The starting design was a 115-residue nanobody, modelled with all three CDR loops set against the strands, a helix and neighbouring loops of its target, a DUF4258 domain-containing protein.

Target sequence: MFFKYPQNDQRFIWTRHAIEKMKYYGLSEQKLRKLFYKHKREEEGIAPATIAIMNTVGSSKRPTEIWLMYQLTKDQKVKIITAWRYPGVSKKQEIPIPDDIMLTLQK

Starting nanobody: QVQLQESGGGLVQPGGSLRLSCAASGSVSSILFIGWYRQPPGKQREWVATISKGGVKLYADSVKGRFAISRDNAKNTVYLQMNDLKPEDTAVYYCNAILRDSISWGQGTQVTVSS

Numbering here runs sequentially along each chain and follows no antibody scheme. CDR1 lay against the target's helical Phe36 and Tyr37 and its strand residues Tyr70 and Leu72. CDR2 covered the target's acidic stretch from Glu42 to Glu44, along with Ala49 and Ile51, while CDR3 reached target Arg11, Tyr37, Leu72 and Gln76. All structures and outcomes were computed from predicted interfaces, and none was measured.

Round 1 made Phe33Leu + Lys53Ser. In CDR1, Phe33 had rested on target Phe36, Tyr70 and Leu72, whereas Lys53 in CDR2 had no consistent partner. The variant was the stronger predicted binder and became the baseline. Leu33 kept target Leu72, Ser53 hydrogen-bonded to target Glu42, and the binder's Leu32, Leu58 and Arg100 gained contacts. Smaller side chains may have let the loops settle, though neither substitution could be credited alone.

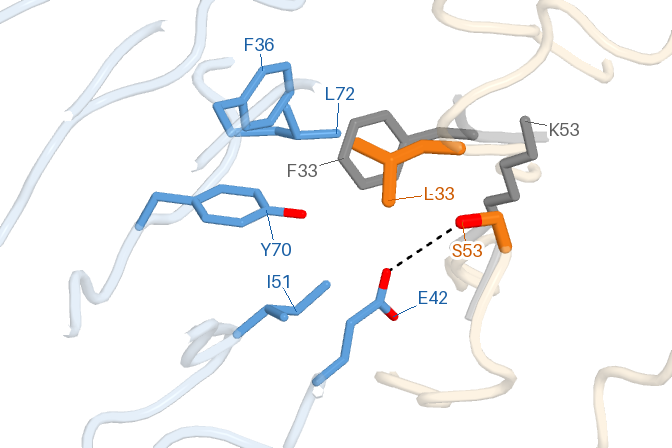
Phe33Leu + Lys53Ser near target Phe36, Glu42, Tyr70 and Leu72, with old side chains gray, new ones orange and target residues blue. In every panel, a dashed line is a polar contact in that particular model; some don't hold up in repeat predictions, and the text doesn't count them.

Round 2 tried Leu32Phe + Val56Thr. Leu32 in CDR1 had touched target Phe36 and Tyr37, and Val56 in CDR2 had lain across target Glu42, Glu43, Glu44 and Ile51. Predicted engagement fell far below the baseline. The nanobody could not be placed reliably, leaving no contacts to explain the loss.

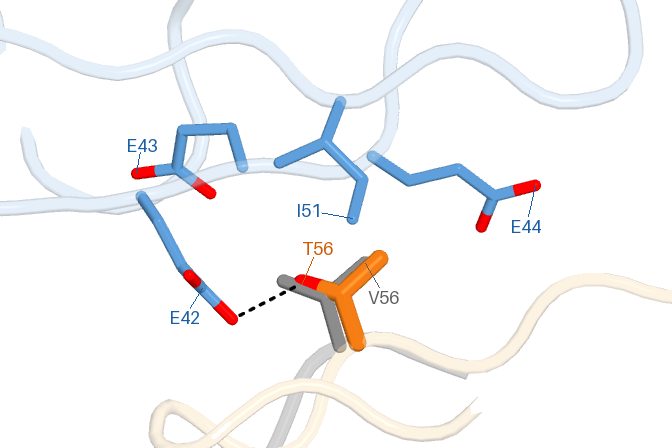
Val56Thr beside target Glu42, Glu43, Glu44 and Ile51.

Round 3 made Leu58Phe, where the CDR2 leucine had sat on target Ala49, Thr50 and Ile51. The computed effect on binding was strongly negative. No dependable pose emerged, but a rigid aromatic ring may fit this patch less well than leucine.

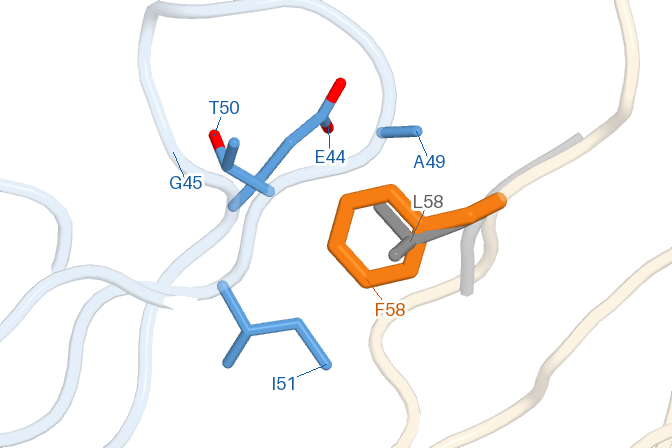
Leu58Phe beside target Ala49, Thr50 and Ile51.

In round 4, Leu33His + Ser53Lys replaced the leucine on target Leu72 and the serine bonded to target Glu42. The variant was predicted to be much the weaker binder. His33 touched target Leu72 and hydrogen-bonded to target Tyr70, while Lys53 only grazed Glu42 despite their opposite charges. The new bond perhaps could not repay burying a polar ring and losing the serine's bond.

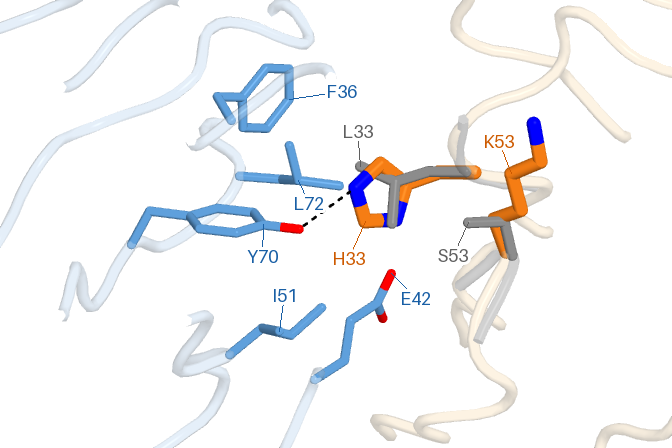
Leu33His + Ser53Lys with target Glu42, Tyr70 and Leu72.

Round 5 combined Ser53Gly + Leu99Pro. Ser53 had bonded to target Glu42, and the backbone of Leu99 in CDR3 to target Arg11. Modelled engagement was reduced relative to the baseline. Both bonds disappeared, although Pro99 met target Tyr37. Glycine has no hydroxyl and proline constrains the backbone, so either could have contributed.

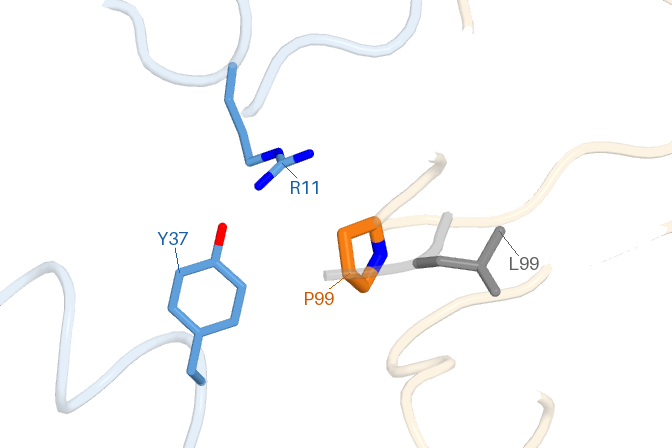
Leu99Pro near target Arg11 and Tyr37.

Round 6 introduced Ser53Ile + Asp101Trp, changing the serine at target Glu42 and a CDR3 aspartate that skimmed target Arg11. The predicted effect was strongly negative. Ile53 merely brushed target His39 and Glu42, and Trp101 hardly met Arg11. A hydrogen bond had apparently been exchanged for bulk with little to rest against.

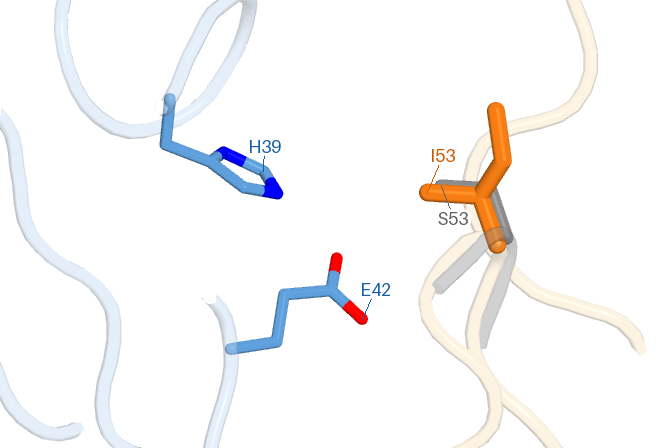
Ile53 in place of Ser53, near target His39 and Glu42.

Round 7 made Leu32Ile + Ile103Val. Leu32 had contacted target Phe36 and Tyr37, and Ile103 in CDR3 had leaned on target Gln76. This variant was the weaker predicted binder. Ile32 kept both aromatic partners, but Val103 scarcely reached Gln76, and the binder's framework Tyr37 lost its hydrogen bond to that glutamine. Loosening there may explain the decline, whichever substitution caused it.

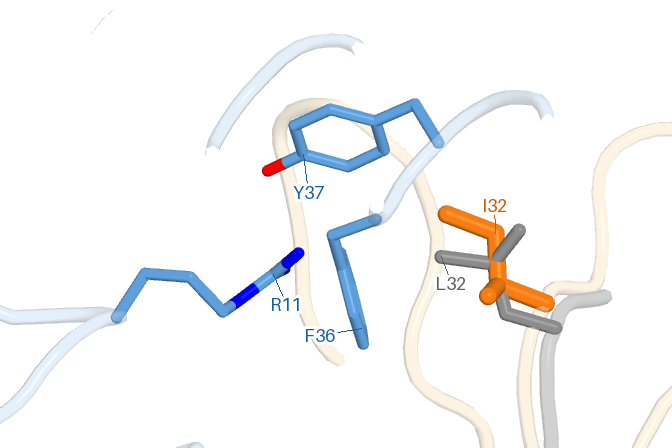
Leu32Ile with target Arg11, Phe36 and Tyr37.

Round 8 placed Arg100Pro + Ser102Asp in CDR3. Both old residues had made backbone hydrogen bonds to target Arg11, and Arg100 had also bonded to and rested on target Tyr37. Predicted engagement was comparable to the baseline, which was retained. Pro100 kept the Arg11 bond and Tyr37 packing, while Asp102 made only glancing contact with Arg11. The binder's arginine side chain therefore seemed dispensable.

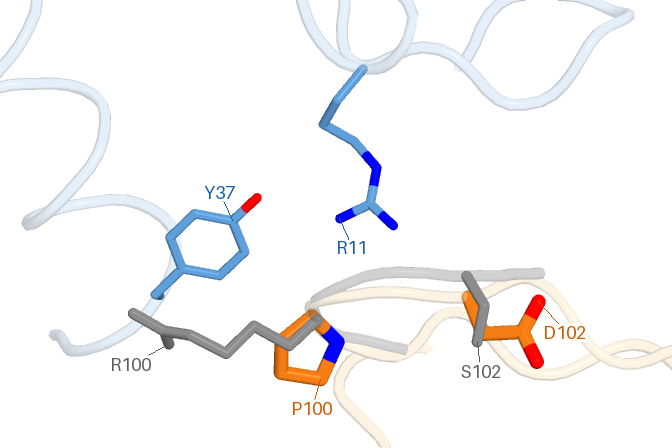
Arg100Pro + Ser102Asp beside target Arg11 and Tyr37.

Round 9 tested Leu58Thr, at the leucine spanning target Ala49, Thr50 and Ile51. The effect on computed binding was sharply negative. Of those partners, Thr58 retained only Ala49, suggesting that a shorter, more polar side chain could not cover the patch.

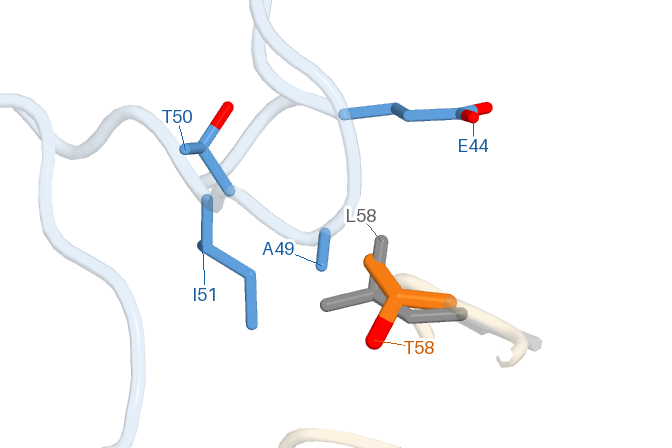
Leu58Thr with target Glu44, Ala49, Thr50 and Ile51.

Round 10 made Val56Asn, replacing the valine over the target's three glutamates and Ile51. The variant was expected to bind far more weakly, and it had no trustworthy placement. Glutamates carry methylene groups beneath their charged tips, and these, with Ile51, plausibly suit a compact nonpolar residue better than an amide.

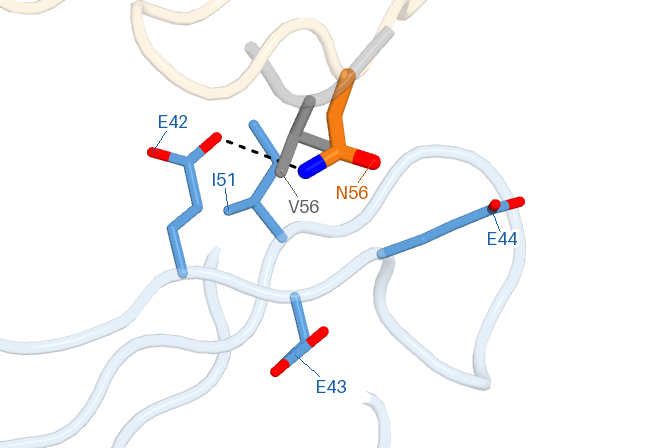
Val56Asn near target Glu42 to Glu44 and Ile51.

Round 11 paired Gly55Ala + Leu58Arg in CDR2. Gly55 had lightly touched target Glu42, and Leu58 had covered target Ala49 to Ile51. Modelled engagement was greatly reduced, with no reliable pose to inspect. A long, charged residue may be a poor substitute for leucine here, though the alanine's share was unknown.

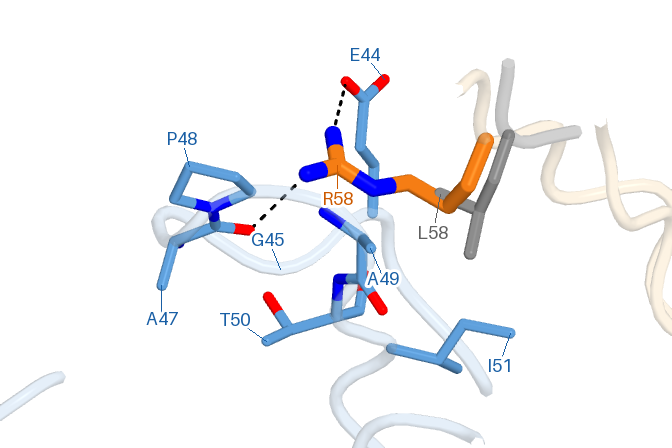
Leu58Arg near target Glu44, Ala49, Thr50 and Ile51.

In round 12, Gly54Ala + Leu99His changed residues whose backbones had bonded to target Glu42 and Arg11, respectively. The predicted effect was negative. His99 kept its bond, but Ala54 only rested against Glu42. Binder Val56 also lost target Ile51, and binder Ile98 lost target Gln76. The added methyl may have shifted CDR2, but it was not tested alone.

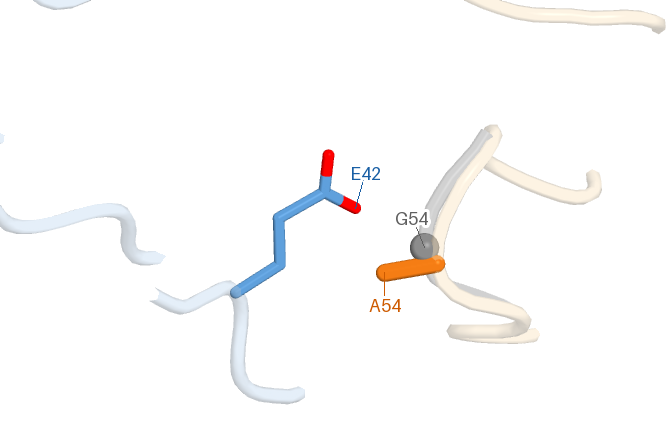
Gly54Ala beside target Glu42.

Round 13 made Ser102Gly + Ile103Val. The backbone of Ser102 had bonded to target Arg11, and Ile103 had lain against target Gln76. The variant was the stronger predicted binder and became the baseline. Both interactions survived and binder Ile98 gained target Leu72, although binder Arg100 lost its backbone bonds and Val56 lost target Ile51. Glycine's flexibility may have helped seat the valine, which had scarcely reached Gln76 in round 7.

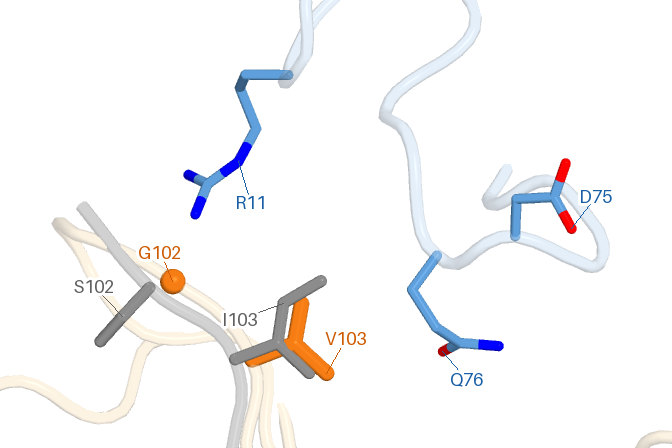
Ser102Gly + Ile103Val with target Arg11, Asp75 and Gln76.

Round 14 tried Val103Gly, at the valine touching target Gln76. Computed engagement dropped far below the new baseline. Gly103 had no lasting contact, and binder Ser53 lost its bond to target Glu42. A side chain at 103 seemed necessary to support the fit, possibly beyond CDR3 itself.

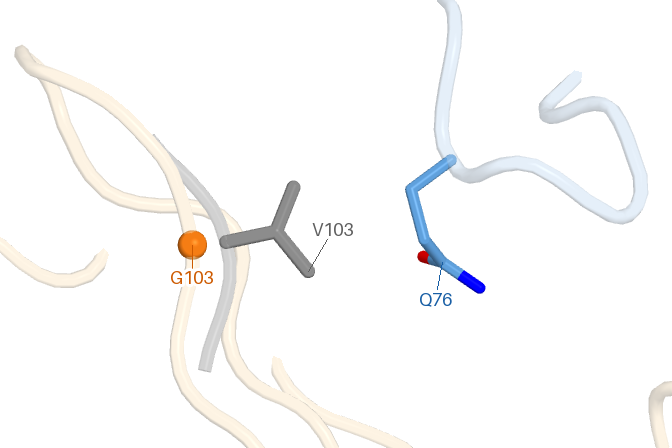
Val103Gly beside target Gln76.

Round 15 introduced Ser53His + Gly102Lys, where the serine had bonded to target Glu42 and the glycine backbone to target Arg11. The modelled effect on binding was negative. Each new residue only brushed its partner. Bonds gained from binder Asn96 to target Gln76, and from binder Arg100 to target Arg11 and Tyr37, apparently did not compensate.

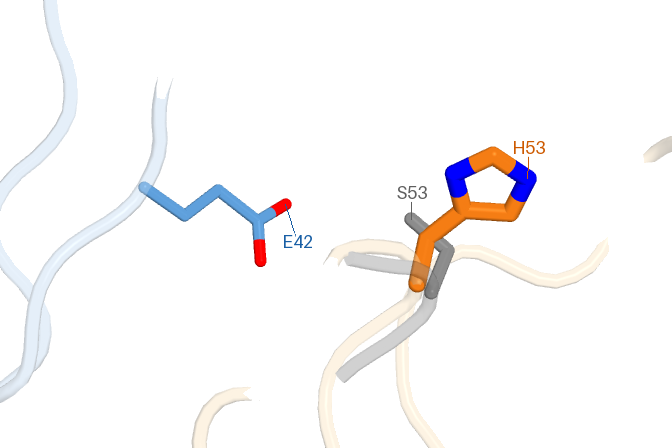
Ser53His next to target Glu42.

Round 16 combined Val56Lys + Asn96Ser. Val56 had covered target Glu42 to Glu44, while Asn96 in CDR3 had just reached target Gln76. The variant was by far the weaker binder in the prediction. Ser96 hydrogen-bonded to Gln76, but Lys56 touched only Glu42 and Glu43, with no salt bridge, and binder Ser53 lost its bond. As with the other substitutions at 56, nonpolar fit seemed to matter more than offering the glutamates a polar partner.

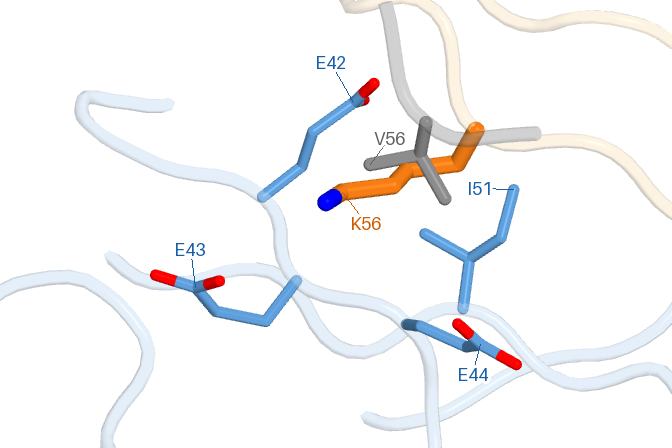
Val56Lys with target Glu42, Glu43, Glu44 and Ile51.

Round 17 made Leu33Phe + Ile98Tyr. Leu33 had rested on target Tyr70 and Leu72, and Ile98 in CDR3 on target Leu72 and Gln76. Predicted engagement was reduced. Yet Phe33 added target Phe36 and Ile51, and Tyr98 reached target Val78 and hydrogen-bonded to target Arg11 and the Gln76 backbone. Binder Ser53 lost its bond to target Glu42, but otherwise the contacts did little to explain the result.

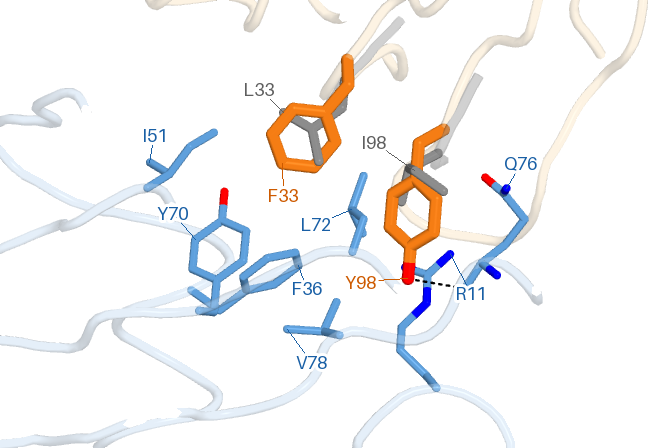
Leu33Phe + Ile98Tyr among target Arg11, Phe36, Tyr70, Leu72 and Gln76.

Round 18 tested Ile98Phe, again replacing the isoleucine on target Leu72 and Gln76. The predicted effect was positive, and the substitution was kept. Phe98 held both partners and added target Arg11, Phe36 and Val78. Binder Arg100 regained its backbone bond to Arg11 as Gly102 lost its own, and Leu33 left target Tyr70. The ring probably filled this largely nonpolar site more completely. Tyrosine had reached similar partners, so its hydroxyl or the accompanying Phe33 may have been the cost in round 17.

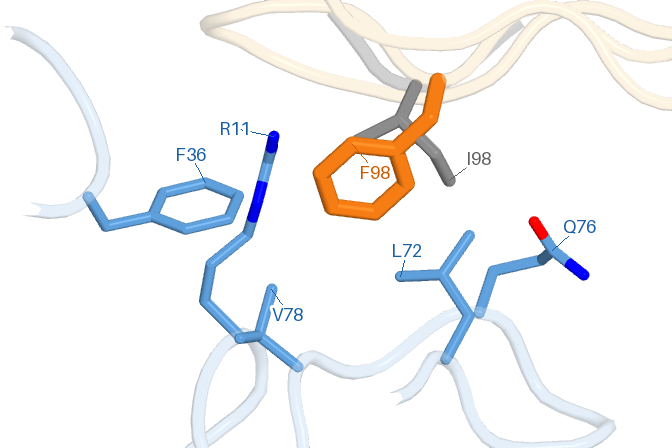
Ile98Phe among target Arg11, Phe36, Leu72, Gln76 and Val78.

The best design overall carried Phe33Leu + Lys53Ser + Ile98Phe + Ser102Gly + Ile103Val. It was predicted to bind far better than the start, with a confidently modelled interface.

Final nanobody: QVQLQESGGGLVQPGGSLRLSCAASGSVSSILLIGWYRQPPGKQREWVATISSGGVKLYADSVKGRFAISRDNAKNTVYLQMNDLKPEDTAVYYCNAFLRDGVSWGQGTQVTVSS

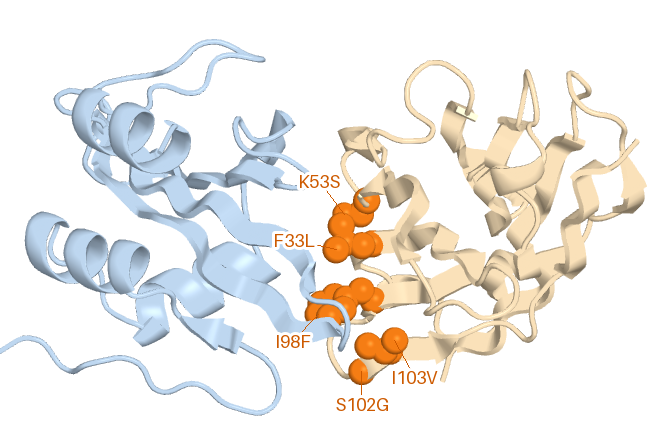
The final complex, with the target pale blue, the binder pale orange and side chains that differ from the start as orange spheres.

Against this target, the predictions favored well-sized nonpolar side chains flanked by hydrogen bonds. In CDR2, that meant Val56 across the target's acidic strand and Leu58 on target Ala49 to Ile51, since every variant altering either fared far worse. Small residues were preferred near target Glu42, where binder Ser52 supplied a hydrogen bond. Ser53 also looked useful, although it was never changed alone and its bond was not evident in the final model. In CDR1, the favored arrangement put Leu32 on the target's helical aromatics and Leu33 on target Leu72.

In CDR3, the predictions favored Phe98 bridging target Phe36, Leu72 and Val78, a backbone at 99 and 100 able to bond to target Arg11, and a flexible Gly102 beside Val103, which joined the binder's framework Tyr37 and Trp105 around target Gln76. They argued against polar or charged residues at 56 and 58, an aromatic ring at 58, bulk at 53 and removal of the side chain at 103.